# Substitutions in a nanobody against an L7Ae family ribosomal protein

The target is an L7Ae/L30e/S12e/Gadd45 family ribosomal protein from Lactobacillaceae.

Target sequence: MNKQKIINFLGIATKASKIITGTELVGNAVAGGKAKLVLVSLDISERSLKDIVNKTDYYQVPMYQVLTDEEIMLATGKNRKLIAITDVGIAKKFKELIN

Starting nanobody, numbered sequentially along the chain: QVQLVESGGGLVQAGGSLRLSCAVSGRTFSILIMGWFRQAPGKEREFVAGIIWVTGKTYVADSAKGRFTISRDNAKNSVYLQMDSLKPEDTALYYCAAMLNLDPGSRYNPEEYDYWGQGTQVTVSS

Modelled complex:
Amino acid sequence: MNKQKIINFLGIATKASKIITGTELVGNAVAGGKAKLVLVSLDISERSLKDIVNKTDYYQVPMYQVLTDEEIMLATGKNRKLIAITDVGIAKKFKELIN
Amino acid sequence: QVQLVESGGGLVQAGGSLRLSCAVSGRTFSILIMGWFRQAPGKEREFVAGIIWVTGKTYVADSAKGRFTISRDNAKNSVYLQMDSLKPEDTALYYCAAMLNLDPGSRYNPEEYDYWGQGTQVTVSS
Repeated sequence: MNKQKIINFLGIATKASKIITGTELVGNAVAGGKAKLVLVSLDISERSLKDIVNKTDYYQVPMYQVLTDEEIMLATGKNRKLIAITDVGIAKKFKELIN
Repeated sequence: QVQLVESGGGLVQAGGSLRLSCAVSGRTFSILIMGWFRQAPGKEREFVAGIIWVTGKTYVADSAKGRFTISRDNAKNSVYLQMDSLKPEDTALYYCAAMLNLDPGSRYNPEEYDYWGQGTQVTVSS
């Protein structure tokens, strides 16, 4: 796993408007099929983690915890705990970078 | 880092029961899935049971369904495999494993697990 490449690519996905952020919007994207992959901050609370895991598991959406709050801010310019990737190709690339 | 230590293996008669334990230490917050795998001599490592760390939802391989139960004790940071109605075919080295990410297509594949214990031997006699 190369963390800097993941950060850079998240920045690219953000500029391409292929992300959704925010707890309610990401949850809706997961339930509605728009979310192809979810990135979750390493700094998320246990309660919030349980909530998003319940949704991603139920709807069978891949989920990864690889970036801190600070790294997500660096990549996206936003102080967010949850990022949904909405593009299939971009999601596939994230899986390759993480694994 | 995450460290996994299995215990509870041993010799048991067919029809008997064993409870395996996996003590989890280190950075446990980032663990999403715990799994039990087993490997018999001459065979590949195979999935036995798994549990989603934060929710407690479980899933069990068909060969163990109805006989094996996975559980977690949050207070002890431990995962258990209760094995009932044991058969000689269950003889194997049993491994505890942790996956730091949730990918539904990956949870049954030992190659996708990030941390492994040393294994505990279960031997079931006729």

All structures and binding outcomes here were computed, and none was measured.

## Trial 1: F29L, L32A and V54T

With F29L and L32A in CDR1 and V54T in CDR2, the nanobody underperformed the starting design in silico by a wide margin. Its L32 had rested against target M63, and its V54 against L49, K50 and V53 on a target helix, while F29 only grazed L42 and Q65. The variant could not be placed reliably on the target. Shortening one hydrophobic side chain and making another polar may have weakened the fit.

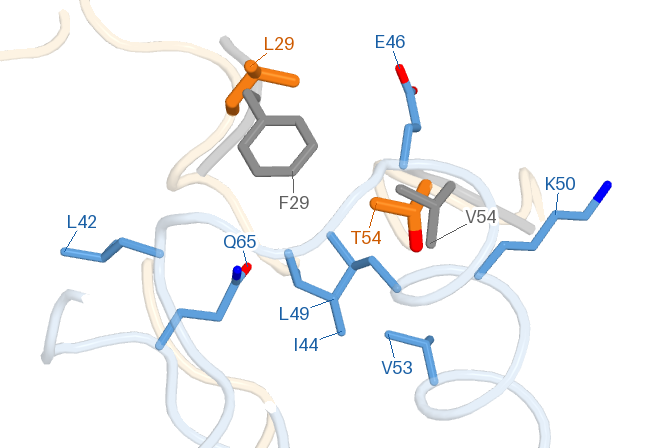
V54T and F29L near target L42, L49, K50, V53 and Q65, with old side chains gray, new ones orange and target residues blue. Each close-up shows one of several predicted models, with close polar atoms joined by dashes; the description keeps to bonds found in a majority of the models.

## Trial 2: F29L, K57R and E112R

Pairing F29L with K57R in CDR2 and E112R in CDR3 gave a design expected to be a stronger binder than the start. Binder R57 kept the lysine's salt bridge to target D57 and also lay against that residue. R112 formed a hydrogen bond to target N99, where the glutamate had made no lasting contact. L29 remained peripheral. The long reach of the arginines may have helped, although neither was tested alone. All three substitutions were carried forward.

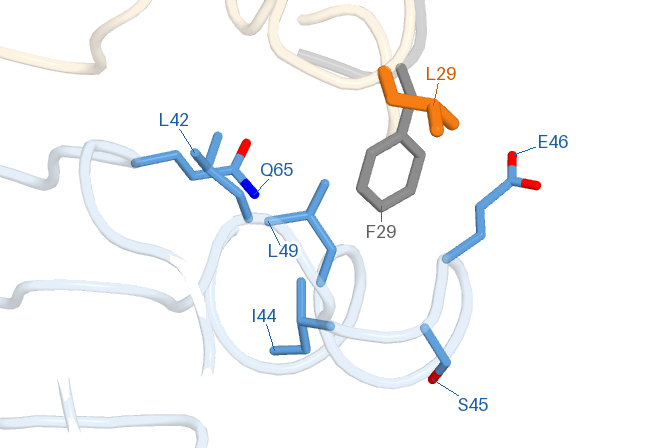
F29L beside target L42, E46, L49 and Q65.

## Trial 3: L29P, N101V and D103H

L29P in CDR1, with N101V and D103H in CDR3, heavily underperformed the best design so far in silico. Binder D103 had touched target P62, hydrogen-bonded to Y64 and formed a salt bridge with K95. Histidine only leaned on Y64. V101 preserved the asparagine's contact with Y64, P29 made no steady contact, and the backbone of binder G105 gained a hydrogen bond to target Q60. Losing the aspartate's polar interactions was a plausible cost.

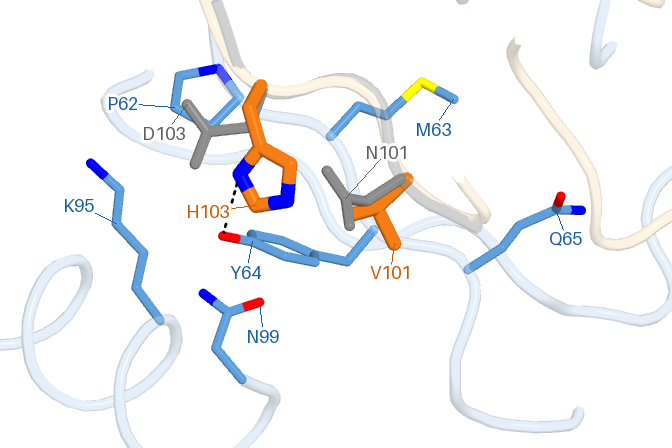
D103H and N101V near target P62, Y64, K95 and N99.

## Trial 4: L32F, D103S and R107K

The variant carrying L32F, D103S and R107K was expected to be a much weaker binder than the best design so far. No dependable complex emerged, so only the old contacts offered clues. Binder L32 had sat against target L49 and M63, while D103 and R107 in CDR3 had formed salt bridges with target K95 and D57, respectively. Lysine retains a positive charge, but serine is short and neutral and could not have replaced the pairing with K95.

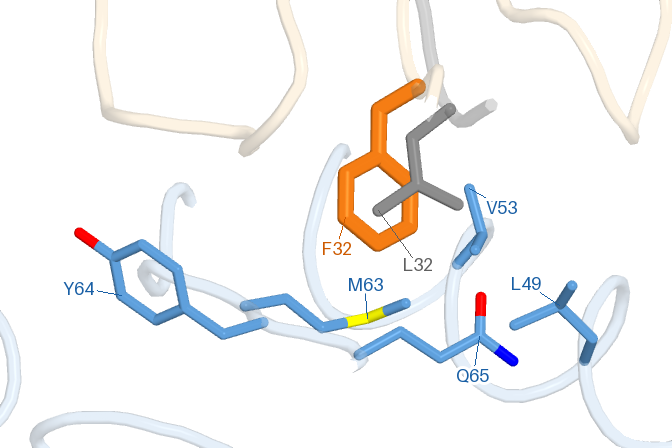
L32F beside target L49, V53 and M63.

## Trial 5: L32Y, L100Q and L102F

Together, L32Y, L100Q and L102F outperformed the best design so far in silico. In CDR3, F102 kept the leucine's contacts with target T56 and D57 and its backbone hydrogen bond with M63, while adding side-chain contact with V53 and M63. The larger ring may have filled this partly hydrophobic surface better. Neither Y32 nor Q100 touched the target steadily, but binder I31 now met L49 and M63, and I52 met V53.

The gain came even though binder D103 lost its bonds to target Y64 and K95, and P104 left P62. All three substitutions were kept, with their separate contributions unresolved.

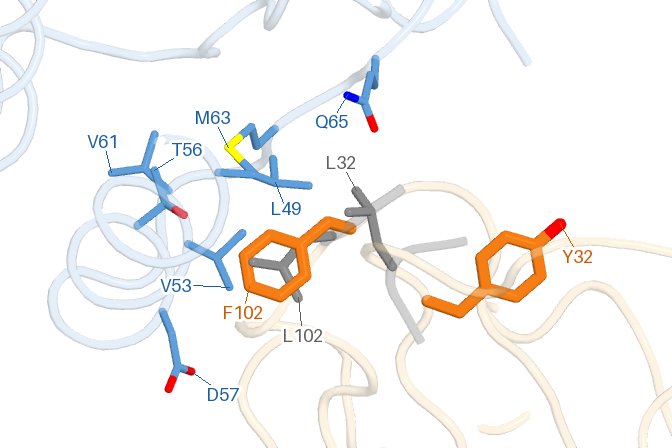
L102F and L32Y among target L49, V53, T56, D57 and M63.

## Trial 6: I31F, N101G and P104G

Introducing I31F, N101G and P104G produced a far weaker predicted binder than the best design so far. F31 lost the isoleucine's hold on target L49 and M63. Binder N101 had lain against target Y64 and hydrogen-bonded to N99, and P104 had met D57 and Q60, whereas the glycines made only glancing contacts. Binder F102 moved from target V53 toward Q60 and V61. Glycines remove side-chain surface and add flexibility, so they may have loosened CDR3.

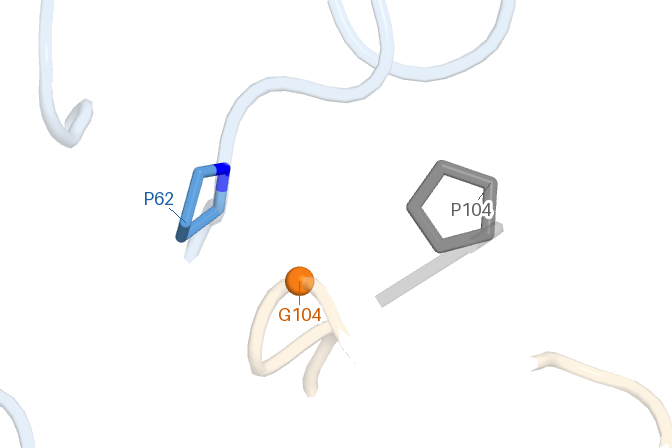
P104G near target P62, with the old binder laid onto the new pose.

## Trial 7: I31P, V54N and N101S

In silico, I31P, V54N and N101S markedly underperformed the best design so far. The variant had no trustworthy placement on the target. Proline could have distorted CDR1 where I31 met target L49 and M63, asparagine put a polar group where V54 met L49 and V53, and serine shortened the side chain that had reached Y64 and N99. Any of these could have contributed.

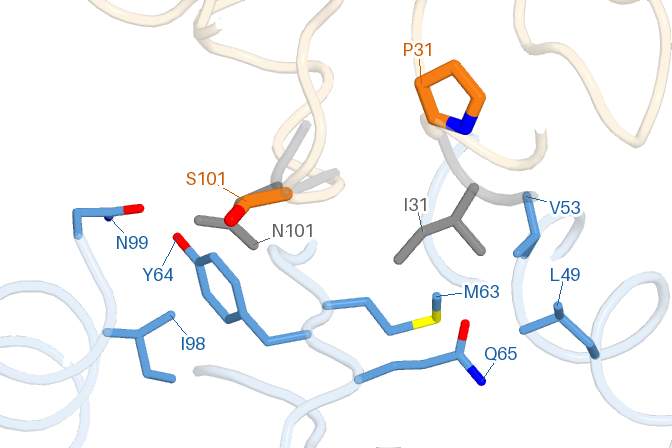
N101S and I31P near target L49, M63, Y64 and N99.

## Trial 8: I52E, R57G and F102L

A much weaker binder than the best design so far was expected from I52E, R57G and F102L. Binder I52 in CDR2 had touched target V53 and D57, so glutamate risked placing one negative charge beside another. Glycine removed binder R57, by then only lightly touching target D57, and leucine gave up the broad ring of F102. Charge repulsion was a reasonable suspect, but no reliable complex was available to confirm it.

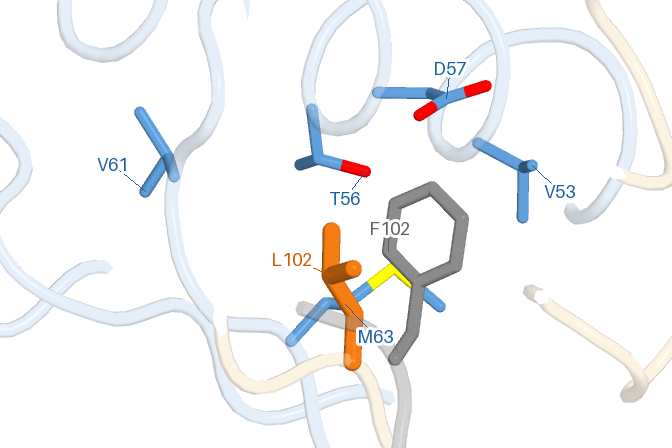
F102L beside target V53, T56, D57, V61 and M63.

## Trial 9: N101Y

On its own, N101Y underperformed the best design so far in silico, and by a lot. Tyrosine kept the contact with target Y64 and added I98, but lost the hydrogen bond to N99. Elsewhere, binder Y32 gained target M63 and Q65, while I31 left L49 and M63 and I52 left V53. The site seemed to suit asparagine's compact amide, and extra aromatic surface did not make up for its loss.

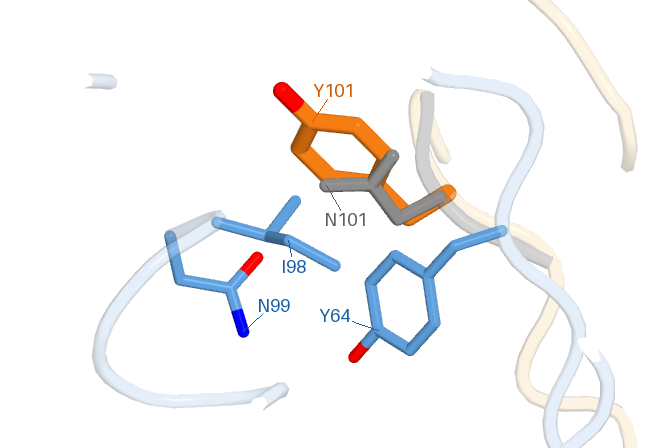
N101Y near target Y64, I98 and N99.

## Trial 10: I31Q

The single CDR1 substitution I31Q was expected to make a weaker binder than the best design so far. Isoleucine had nestled against hydrophobic L49 and M63 on the target, whereas glutamine lay against Q65. Binder I52 also lost target V53, and T55 lost K50. In this arrangement, a polar side chain appeared less able to hold the nanobody against the hydrophobic patch.

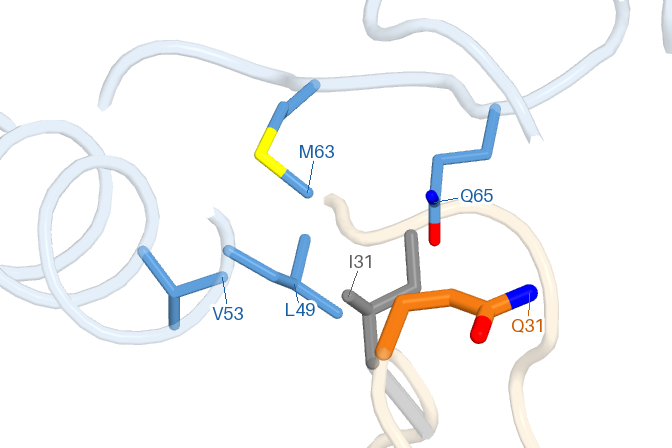
I31Q near target L49, V53, M63 and Q65.

## Trial 11: R107L

R107L alone outperformed the best design so far in silico and was carried forward. This CDR3 arginine had once paired with target D57 but now only brushed Q60, and leucine made no stable contact. The nanobody shifted on the target, bringing binder L29 against E46 and L49 and Y32 against V53, while I31 and I52 gave up their hydrophobic partners. In the new arrangement, binder D103 again bonded to target Y64 and K95. The benefit was therefore probably indirect, since L107 itself supplied no contact to explain it.

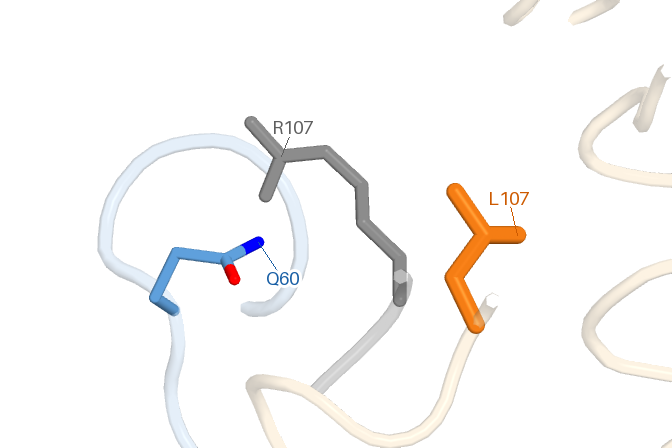
R107L near target Q60.

## Trial 12: V54A, F102M and P104F

The combination of V54A, F102M and P104F was predicted to bind far more weakly than the best design so far. It yielded no credible binding arrangement. Binder V54 had covered target L49, K50 and V53, F102 had touched V61, and P104 had fitted along the loop residues Q60, V61 and P62. All the replacements were nonpolar, which suggested that size and shape mattered as well as hydrophobicity.

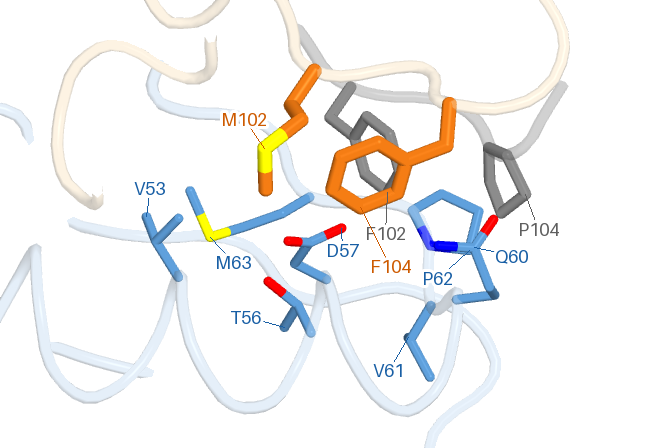
F102M and P104F beside target Q60, V61, P62 and M63.

## Trial 13: L29Q, R57P and D103T

With L29Q, R57P and D103T, the design severely underperformed the best design so far in silico. Its position on the target was uncertain. Glutamine introduced polarity where binder L29 had met target E46 and L49. Proline and threonine removed the charges behind the salt bridges to target D57 and K95, and proline may also have strained CDR2.

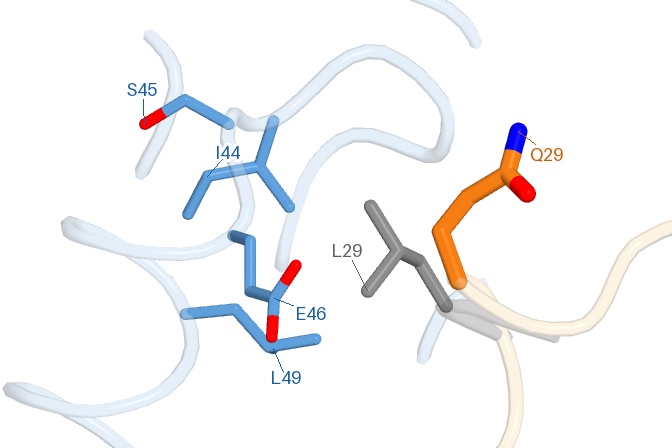
L29Q near target E46 and L49, with the variant laid onto the earlier design's pose.

## Trial 14: L29F, V54A and Q100R

L29F, V54A and Q100R made for a much weaker expected binder than the best design so far. F29 left target E46 and L49 and only skimmed L42. A54 retained V53 but no longer reached L49 or K50, and R100 lost the glutamine's hydrogen bond to the backbone of target Q65. Binder Y32 also lost hydrogen bonds to target T56 and D57, and F102 left V61. These scattered losses probably added up.

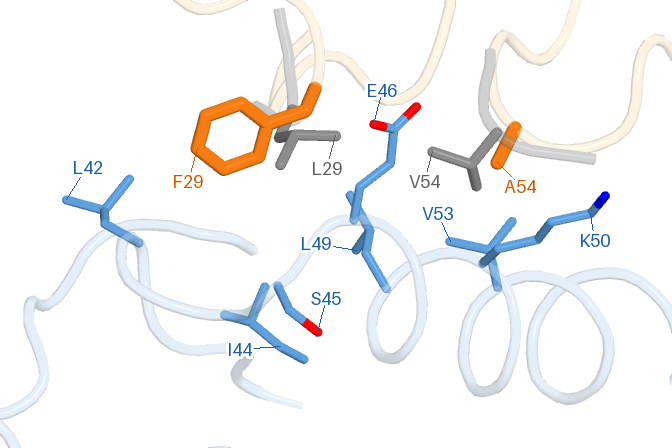
L29F and V54A near target L42, E46, L49, K50 and V53.

## Trial 15: D103A

D103A by itself greatly underperformed the best design so far in silico. Alanine made no persistent contact, giving up both the hydrogen bond to target Y64 and the salt bridge with K95. Binder Y32 lost its bonds to target T56 and D57 as well. This isolated the aspartate's importance in this design and suggested that it also steadied the wider interface.

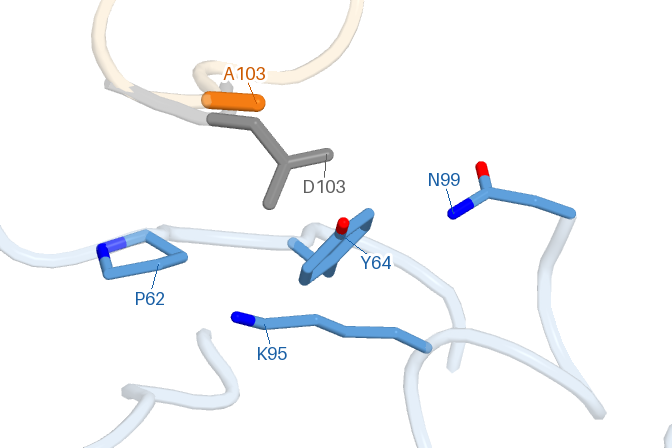
D103A near target P62, Y64, K95 and N99.

## Trial 16: L29F

Restoring the original phenylalanine with L29F gave a weaker predicted binder than the best design so far. Leucine had fitted against target E46 and L49, but the rigid ring made only faint contact with L42, L49 and Q65. Binder R57 also stopped lying against target D57. The loss was smaller than in trial 14, implying that V54A, Q100R or both had added to that deficit.

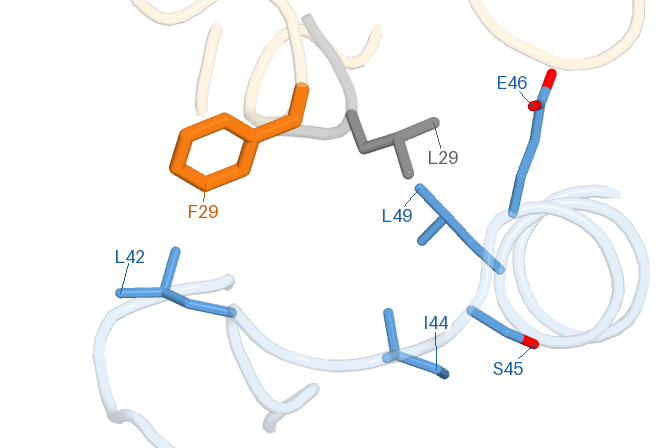
L29F beside target L42, E46 and L49.

## Trial 17: I52Q, Q100T and D103Q

The design with I52Q, Q100T and D103Q underperformed the best design so far in silico. Binder Q52 kept contact with target D57 and added a hydrogen bond to it, while T100 lost the bond to the Q65 backbone. Q103 still hydrogen-bonded to target Y64 and touched P62 and K95, but could form no salt bridge. Retaining these contacts may explain why the drop was milder than with D103A, although the accompanying substitutions blurred the comparison.

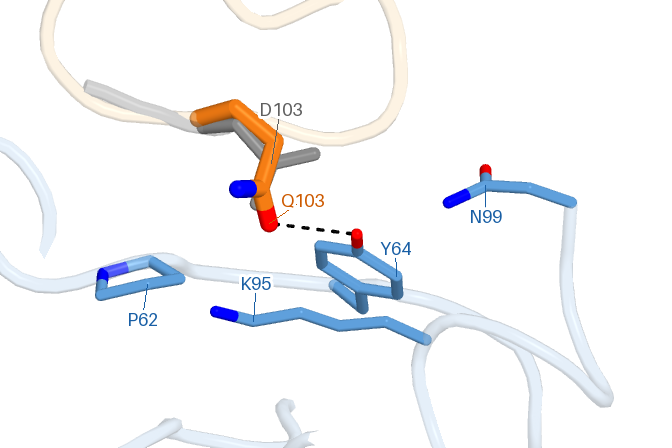
D103Q near target P62, Y64, K95 and N99.

## The resulting design

The best design overall came from trial 11 and carried F29L, L32Y, K57R, L100Q, L102F, R107L and E112R. It was expected to be a much stronger binder than the start, and its interface was modelled with confidence.

Final sequence: QVQLVESGGGLVQAGGSLRLSCAVSGRTLSIYIMGWFRQAPGKEREFVAGIIWVTGRTYVADSAKGRFTISRDNAKNSVYLQMDSLKPEDTALYYCAAMQNFDPGSLYNPERYDYWGQGTQVTVSS

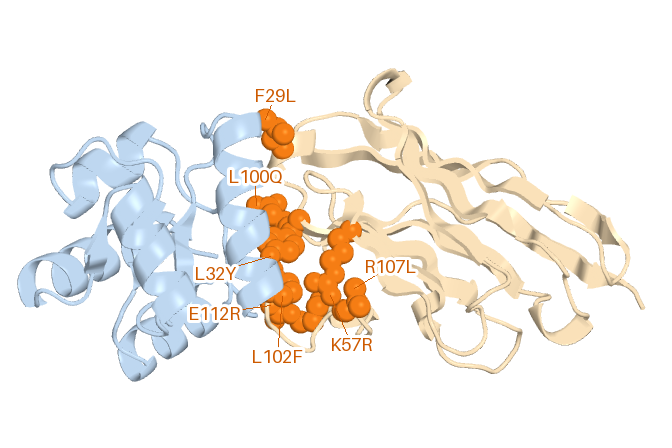
The whole final complex, with the target pale blue, the binder pale orange and side chains that differ from the start as orange spheres.

## What this target wants from a binder

Along the target's loop from Q60 to Q65, the predictions favored a CDR3 combining close fit with polar bonds. Single substitutions gave the clearest support for binder D103, an acid reaching target Y64 and K95, and for N101, a compact amide beside Y64. In the final model, binder F102 met target V61 and bonded backbone to backbone with M63, and P104 followed the loop. Binder Q100 and N101 hydrogen-bonded to the Q65 backbone, and R112 to Y64.

On the target helix around L49 and V53, the predictions favored medium-sized aliphatic side chains at binder positions 29 and 54, along with Y32, which combined hydrophobic contact with hydrogen bonds to target T56 and D57. Isoleucine at binder position 31 beat glutamine in an earlier arrangement. Target D57 was surrounded by binder I52, the positively charged R57 and the hydrogen-bonding Y59. At binder position 107, leucine was preferred to an arginine that had lost its salt bridge.

The predictions argued against removing the acid at binder position 103 or placing bulky aromatics at 29 or 101. Less certainly, because these changes came in combinations, they disfavored smaller or polar residues at 54, an acid near target D57, and new glycines or prolines in the contacting loops.